# Nanobody mutations at an acidic surface of segregation and condensation protein B

The surface covered by the nanobody, on segregation and condensation protein B from *Ignavigranum ruoffiae*, spanned short strands, loops and helices, with acidic side chains interspersed among hydrophobic ones. All structures and binding outcomes here were computed, with no affinity measurements behind them.

Target sequence: MLIKRIAALIFVAGDQGISLNEIANILDKSPTVIRQQIEFLQEKVSQSDWIPVELKEYNQLYRWVTQEAYAEDIVKWARNPINQKLSRAQVETLAIIAYRQPITRMSIDQIRGVSSQNMIQRLIQRNLVEIVGEVESPGRPHLYGVSDYFMDYFGLKSLDDLPPLRDLALNAELAESNLFSLKHWTPEQEQSLFEEE

Starting nanobody: QVQLVESGGGLVQPGGSLRLSCAASGIFFKYATVGWYRQAPGKQRELVARSIYRRTPEYADSVKGRFTISRDNDKSTVYLQMNSLKPEDTAVYYCNIEIPLGPEYGSRESWGQGTQVTVSS

Computed backbone of the complex, before any changes:
């Protein structure tokens, strides 16, 4: 059980990786216990004939990485534009859609302060966003929402499972009148939603 | 404009069951918030149950555990399964659909004509 919980956190952390202390804090276990479990996990994984990944540590961060034998396949996958990592602008746009859907491009642009047409098109290409309706007004603008693939991509059973969005950071009027408090957002939560590579 | 047609109302004895149906004619049913409201004589219309796309359904406290809302997006139909009916459930039941149109356009709401549910021995 504990070893699977550790493996899952490292999986979700993805390319960012996750530190020993962060895992220990999340699981409410001592760092010594977590380290022992990680060493056991690394050994079990390295001895398996069926697991194509390894657990590696770089700069005190743990990551799942694919074995070198599969590097050429991964390069082919990565060169496909649909499979590239989401940019910061794409993550921002996706978050707005996920929390405000159904929503028009004009509303997304107002929230972002810049044009989102390219971002929306890329998210549709990745099957994370879809057209979910249209507004009966001049131009018949489309309404956007997240797809079923979005739910799978983020491991969600319900949109109620989305973490609270820091709406005040997106409201320039409230930001101007109050210094934003980040007490409800950890650096990891904010970075995972708005991360740029 | 969305057209809503309720069915399944009627007279039933206490403890009985009814299933209400509401068929919608609209191309955006999947993403709409659909639900049931009821209005007893002399009372204000109140929420009974609401189905929200990919979110947990909402129920009035008075019907939790007895009523179940569901929907069939392919048939553009929302259902209300009403079990363990009580005389207090007697009301006209209205189907409601709300289609959010984003912050600057608000929402579009439509109501059915209502179907009578009477719980009486």
């Amino acid at each position: 059980m504990l070893i699977k919980r550790i493996a899952a956190l490292i999986f979700v952390a993805g390319d960012q990786g996750i530190s020993l202390n962060e895992i220990a804090n999340i699981l409410d276990k001592s760092p010594t216990v977590i380290r022992q479990q990680i060493e056991f996990l690394q050994e079990k994984v390295s001895q398996s004939d069926w697991i194509p990944v390894e657990l590696k540590e770089y700069n005190q961060l743990y990551r799942w990485v694919t074995q070198e034998a599969y590097a050429e396949d991964i390069v082919k996958w990565a060169r496909n534009p649909i499979n590239q990592k989401l940019s910061r602008a794409q993550v921002e746009t996706l978050a707005i859609i996920a929390y405000r859907q159904p929503i028009t491009r004009m509303s997304i642009d107002q929230i972002r302060g810049v044009s989102s047409q390219n971002m929306i098109q890329r998210l549709i290409q990745r099957n994370l966003v879809e057209i979910v309706g249209e507004v009966e007004s001049p131009g018949r603008p489309h309404l956007y929402g997240v797809s079923d693939y979005f739910m799978d991509y983020f491991g969600l059973k319900s949109l109620d499972d989305l973490p609270p969005l820091r709406d005040l950071a997106l409201n320039a009027e409230l930001a101007e009148s109050n210094l934003f408090s980040l007490k409800h957002w950890t650096p990891e939560q904010e970075q995972s939603l708005f991360e740029e590579e | 404009q969305v057209q809503l047609v309720e069915s399944g109302g009627g007279l039933v004895q206490p403890g009985g069951s009814l299933r209400l149906s509401c068929a919608a004619s609209g191309i955006f049913f999947k993403y709409a918030t659909v639900g049931w409201y009821r209005q007893a004589p002399g009372k204000q219309r109140e929420l009974v149950a609401r189905s929200i796309y990919r979110r947990t359904p909402e129920y009035a406290d008075s019907v939790k555990g007895r009523f179940t809302i569901s929907r069939d997006n392919d048939k553009s139909t929302v259902y209300l399964q009403m079990n363990s009916l009580k005389p207090e459930d007697t009301a006209v039941y209205y189907c409601n659909i709300e289609i959010p149109l984003g912050p600057e356009y608000g929402s579009r709401e439509s109501w059915g004509q209502g179907t009578q549910v009477t719980v009486s021995s």

Numbering runs sequentially along each chain, without an antibody scheme. All mutations were in the nanobody, and target residues are identified as such. Each mutant was built from and compared with the parent, the best design up to that point.

## Mutant 1

R55Q/L101T/P103S/E104Q altered CDR2 and CDR3. R55 had formed a salt bridge with target D160, L101 had grazed the surface, P103 had rested on target S107, and E104 had hydrogen-bonded to target T104 and S107. Predicted affinity was lower. No reliable pose emerged, leaving the lost charges as only a possible cause.

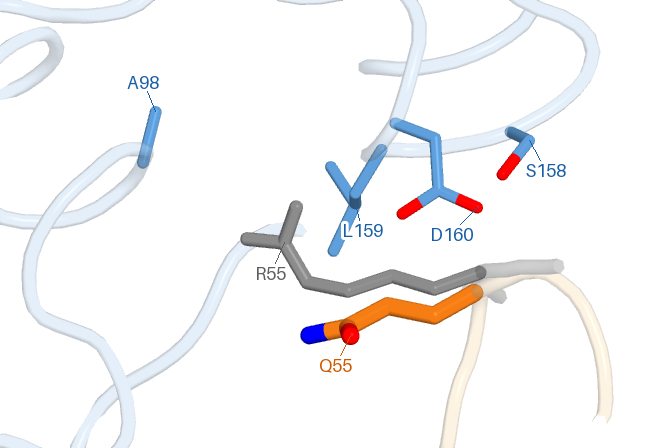
R55Q near target L159 and D160, with the old side chain gray, the new one orange and target residues blue. In every panel, a dashed line is a polar contact in that particular model; the discussion ignores those that don't recur across predictions.

## Mutant 2

In Y31H/R108S, the CDR1 tyrosine had hydrogen-bonded to target E130 and lain against V132, while the CDR3 arginine had paired with target E136. Predicted affinity hardly moved, and the parent was kept. Histidine preserved the tyrosine's contacts. The salt bridge vanished and CDR3 lost some packing, perhaps offset by a new hydrogen bond from Y53 to target D148.

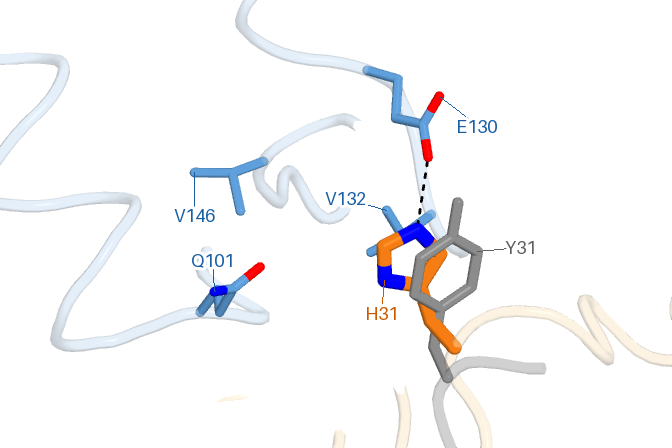
Y31H beside target E130 and V132.

## Mutant 3

K30R/Y53R/L101Y/E109D replaced a lysine paired with target D148, the lightly engaged Y53 and L101, and a glutamate without steady contact. The mutant was predicted to bind more weakly. Its placement was too uncertain to implicate any one mutation.

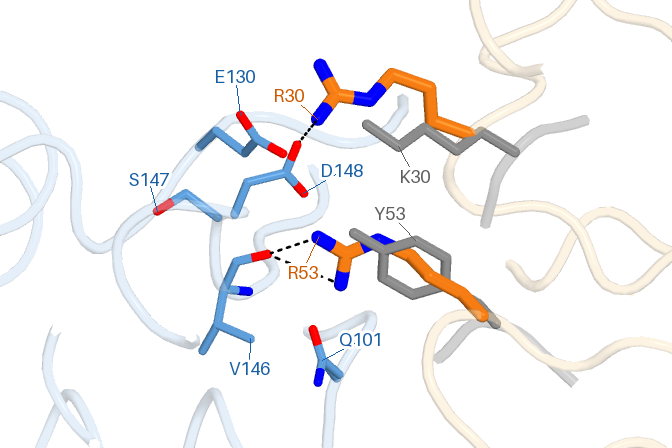
Y53R and K30R near target E130, V146 and D148.

## Mutant 4

Y53W/R54E changed neighbours in CDR2. Y53 had brushed target V146 and L159, whereas R54 had packed against target M151 and L159 and formed a salt bridge with D148. The modelled interaction got weaker. No dependable pose was obtained, but glutamate might have been repelled by target D148, or tryptophan might have been too bulky.

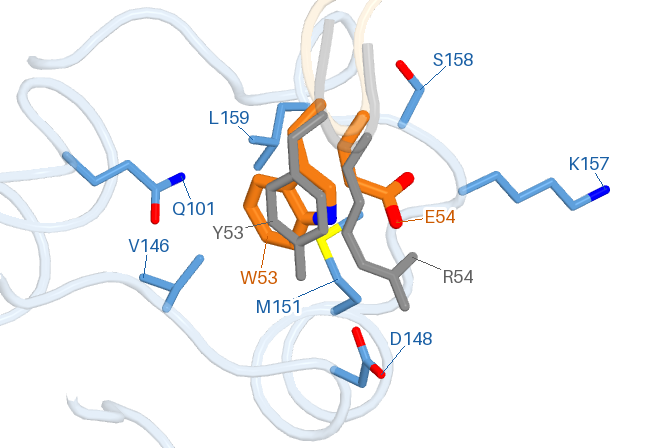
R54E and Y53W near target D148, M151 and L159.

## Mutant 5

Y31F/R55Y/L101Y removed the groups bonded to target E130 and D160 and enlarged the loosely placed L101. The modelled interaction was about as strong as before, so the parent stayed. F31 packed against target Q101, P102 and V132, Y55 against target L159, and Y101 against target V135 and L143. Aromatic packing may have compensated for the lost polar contacts, which included the K30 salt bridge.

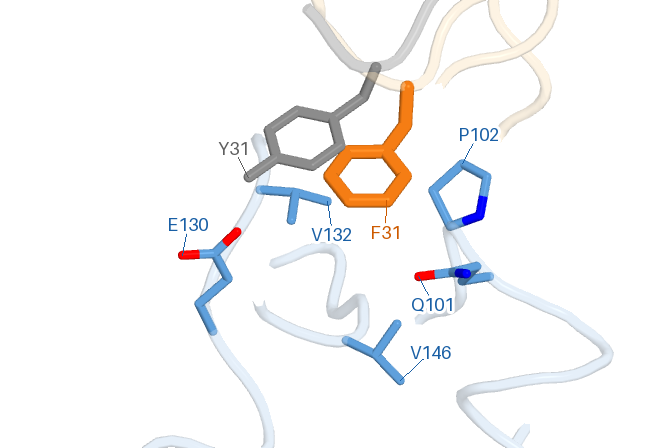
Y31F among target Q101, P102, E130 and V132.

## Mutant 6

K30R/R55I/E104R affected the residues that had bonded to target D148, D160 and T104/S107, respectively. Predicted affinity was far lower, and no pose could be trusted. Isoleucine could not form a salt bridge, and arginine at 104 reversed a charge; either may have contributed.

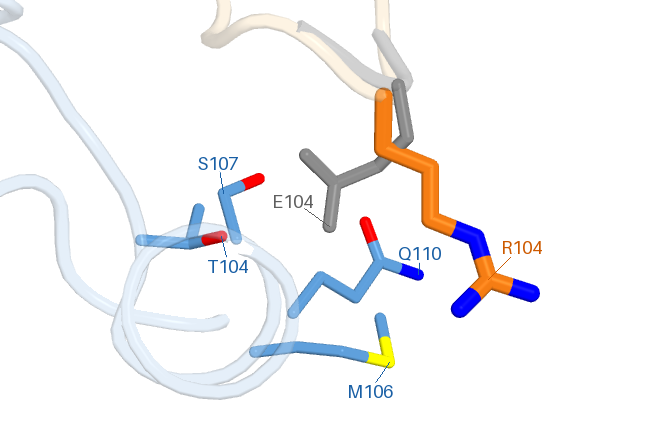
E104R near target T104, M106 and S107.

## Mutant 7

F28N/R54L/P100D changed a phenylalanine lying along target residues 132–134, the arginine paired with target D148, and a proline against target P102. This mutant was predicted to bind much more tightly and became the parent.

N28 made no steady contact, and D100 stayed against target P102. L54 gave up the salt bridge but packed against target V146, M151 and L159, keeping its backbone hydrogen bond to the last. Y53 gained a hydrogen bond to target E130, T56 one to target S158, and L101 settled on target L143, although other CDR3 packing was lost. Leucine plausibly suited this hydrophobic patch better than arginine, but its contribution was not isolated.

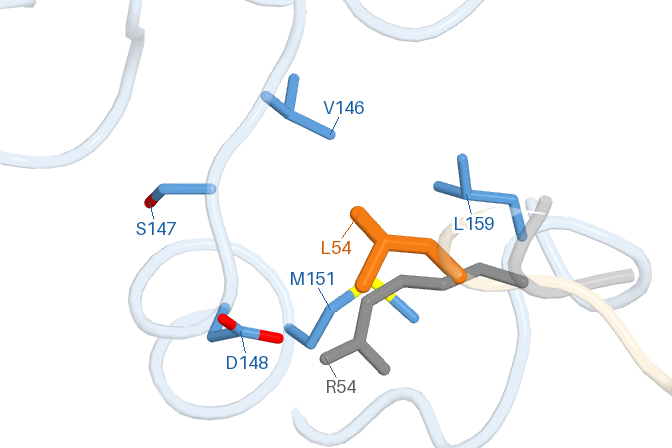
R54L among target V146, D148, M151 and L159.

## Mutant 8

R55V/E104R replaced the partners of target D160 and S107. The modelled interaction got much weaker, with no credible pose. The resemblance to mutant 6 suggested that at least one of these polar contacts mattered.

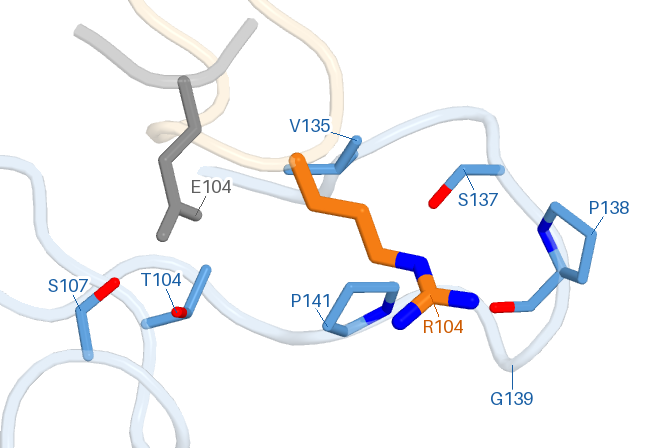
E104R laid onto the parent's pose, near target T104 and S107.

## Mutant 9

In A32Q/Y53R/D100N/L101Y, A32 had lacked steady contact, Y53 had hydrogen-bonded to target E130 and the V146 backbone, and D100 and L101 had touched target P102 and L143, respectively. Predicted affinity was higher, and all four mutations were carried forward.

R53 kept the bond to the target backbone and formed salt bridges with target E130 and D148. Y101 spread across target residues 134–136 and L143, hydrogen-bonding to E136. Q32 and N100 added no contacts. Added positive charge and aromatic area may have helped, although Y53R and L101Y had also appeared in mutant 3, so any benefit seemed to depend on context.

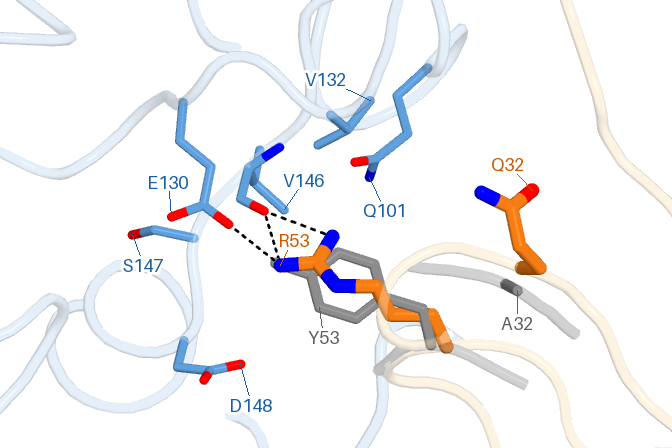
Y53R and A32Q near target E130, V132, V146 and D148.

## Mutant 10

Y31W/Y101N/Y105L replaced tyrosines touching target E130 and V132, target residues 134–136 and L143, and target V135, respectively. Weaker binding was predicted. W31 kept most of its predecessor's contacts, but N101 held only target E136, and L105 scarcely reached the surface. Lost aromatic packing in CDR3 was the likeliest explanation.

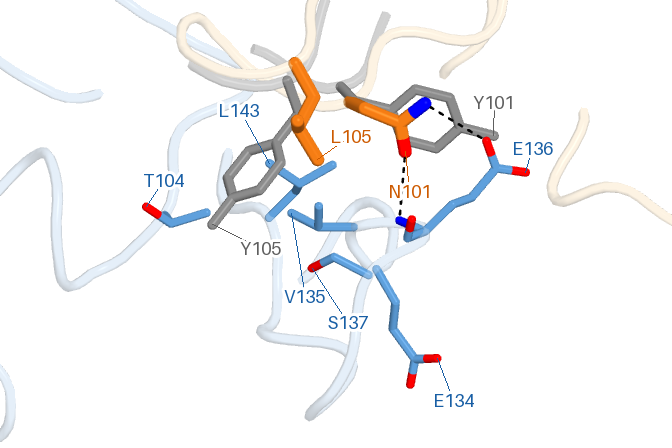
Y101N and Y105L near target V135, E136 and L143.

## Mutant 11

K30R/R55N/T56V/Y105A altered a lysine now only grazing the target, the arginine paired with target D160, a threonine hydrogen-bonded to target S158 and D160, and the tyrosine on target V135. Predicted affinity fell sharply. The pose was unresolved, but removing both the charge at 55 and the hydroxyl at 56 may have loosened CDR2.

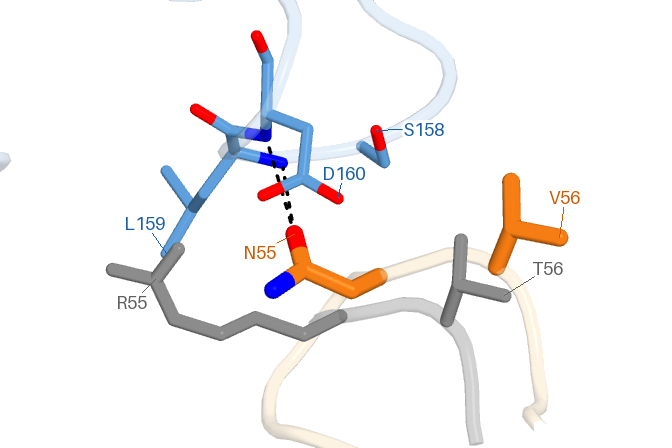
R55N and T56V near target S158, L159 and D160.

## Mutant 12

In Q32S/R53Y/N100D/P103E, Q32 had made no steady contact, R53 had bridged target E130 and D148, N100 had rested on target P102, and P103 had brushed it. The mutant was predicted to bind far more weakly. Y53 hydrogen-bonded to target D148, D100 and E103 made little or no contact, and R108 lost its salt bridge to target E136. A more negative nanobody may have suited this acidic surface poorly.

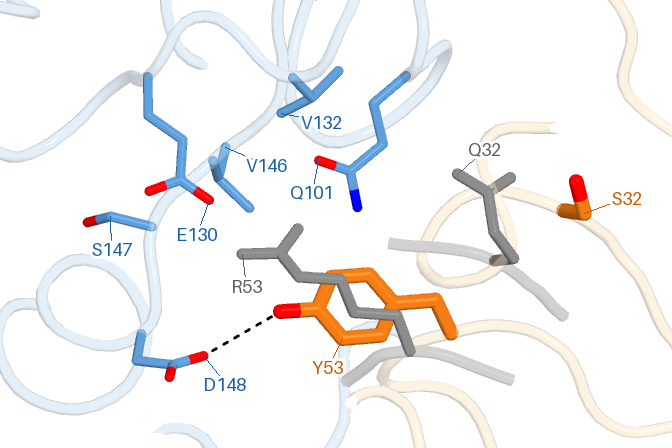
R53Y and Q32S near target E130, V146 and D148.

## Mutant 13

Q32E/R53Y again changed the unengaged glutamine and the arginine between target E130 and D148. Predicted affinity was essentially unchanged, and the parent was retained. Y53 hydrogen-bonded to target E130 and the V146 backbone, while E32 skimmed target V132. The salt bridges at 53 thus appeared dispensable, and the loss in mutant 12 probably involved its other mutations.

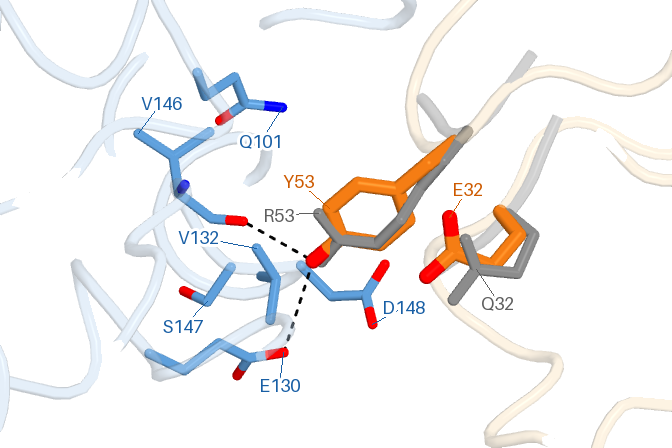
R53Y and Q32E near target E130, V132 and V146.

## Mutant 14

R53Y/L54R/N100P/Y101L restored starting residues in place of those contacting target E130 and D148, M151 and L159, P102, and E136 and L143, respectively. The modelled interaction got far weaker. R54 regained its salt bridge with target D148 and P100 stayed on target P102, but Y53 and L101 made only glancing contact. That salt bridge apparently could not make up for looser contacts elsewhere.

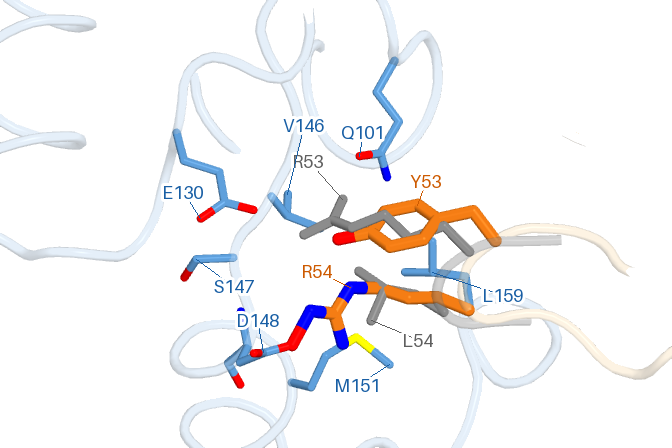
L54R and R53Y near target V146, D148, M151 and L159.

## Mutant 15

V34A/T56Y changed a valine with no steady target contact and the threonine hydrogen-bonded to target S158 and D160. The modelled interaction got stronger, making this the new parent. Y56 preserved the backbone hydrogen bonds, packed against both residues and reached target D161, with which it also hydrogen-bonded. The longer side chain probably explained the gain, though an indirect effect of A34, which made no steady contact, could not be excluded.

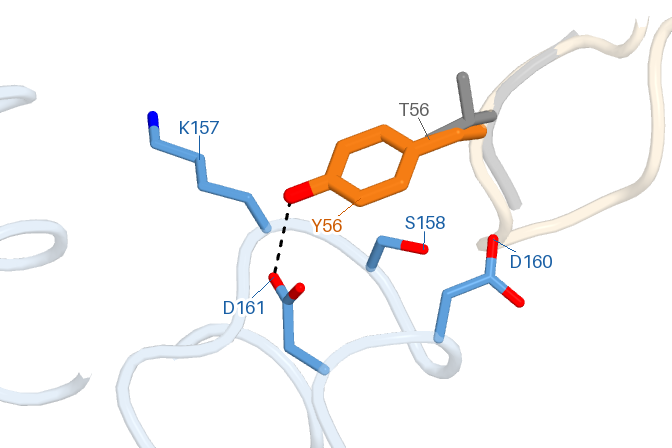
T56Y beside target S158, D160 and D161.

## Mutant 16

Y31S/L54I replaced the tyrosine on target E130 and V132 and the leucine against target V146, M151 and L159. Much lower affinity was predicted, and no convincing pose formed. Serine removed the ring shared by every other residue tried at 31, and isoleucine's branching near the backbone may have disturbed the fit at 54.

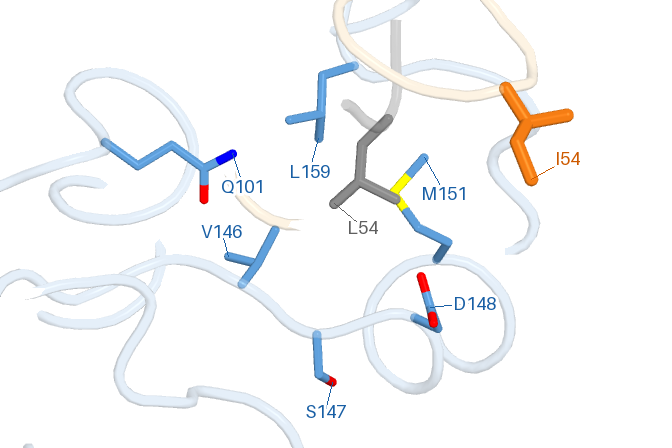
L54I laid onto the parent's pose, near target V146, M151 and L159.

## Mutant 17

N100V/E104L put hydrophobic side chains where asparagine had touched target P102 and glutamate had hydrogen-bonded to target S107. This mutant was predicted to bind more weakly. V100 kept its packing, whereas L104 merely grazed target S107 and Q110, pointing to the lost hydrogen bond as the likely cost.

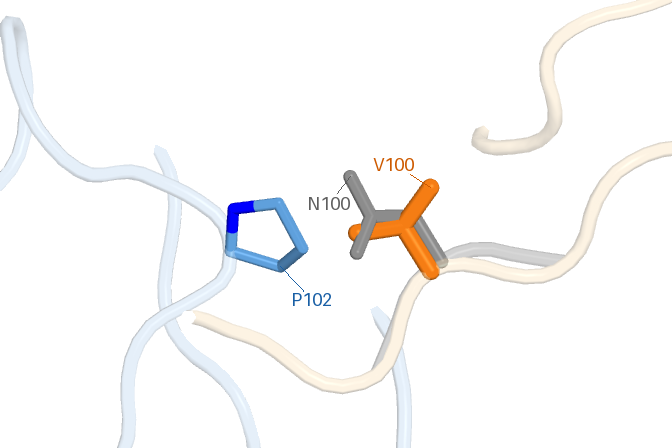
N100V beside target P102.

## Mutant 18

In K30N/R55Y/Y56T/Y101I, K30 had paired with target E130 and D148, R55 with target D160, and the tyrosines had hydrogen-bonded to target D161 and E136, respectively. The modelled interaction weakened greatly. N30 lost contact, Y55 touched only target L159, T56 fell short of target D161, and I101 packed only on target V135. Losing so many partners for the target's carboxylates probably had a cumulative cost.

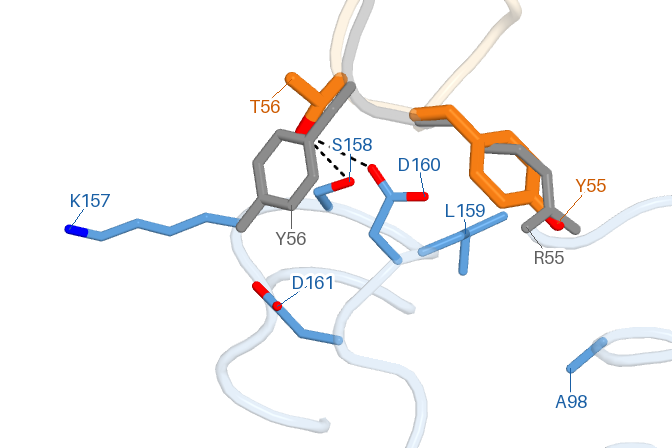
Y56T and R55Y near target L159, D160 and D161.

## What the predictions favored

The best design was mutant 15, carrying F28N/A32Q/V34A/Y53R/R54L/T56Y/P100N/L101Y. It had a confidently modelled interface and far higher predicted affinity than the start.

Final nanobody: QVQLVESGGGLVQPGGSLRLSCAASGINFKYQTAGWYRQAPGKQRELVARSIRLRYPEYADSVKGRFTISRDNDKSTVYLQMNSLKPEDTAVYYCNIEINYGPEYGSRESWGQGTQVTVSS

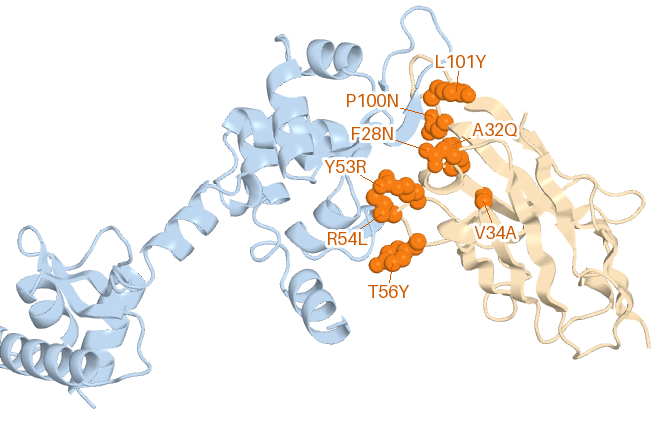
The final complex, with the target pale blue, the nanobody pale orange and side chains differing from the start as orange spheres.

The predictions favored a CDR2 with leucine at 54 against target V146, M151 and L159, arginine at 55 paired with target D160, and tyrosine at 56 reaching target D161. At 53, arginine or tyrosine could engage target E130 and the V146 backbone. In CDR1, the favored design placed lysine at 30 between target E130 and D148 and an aromatic ring at 31 over target V132. In CDR3, it placed tyrosine at 101 across target L143 and E136, glutamate at 104 against target S107, and tyrosine at 105 on target V135; the salt bridge from R108 appeared less important.

Because mutations came in groups, these preferences were inferences. The predictions argued against glutamate or isoleucine at 54, a small residue at 31, non-aromatic replacements for the CDR3 tyrosines, and any loss of E104. They also disfavored removing R55, which was tolerated only once, alongside added aromatic packing.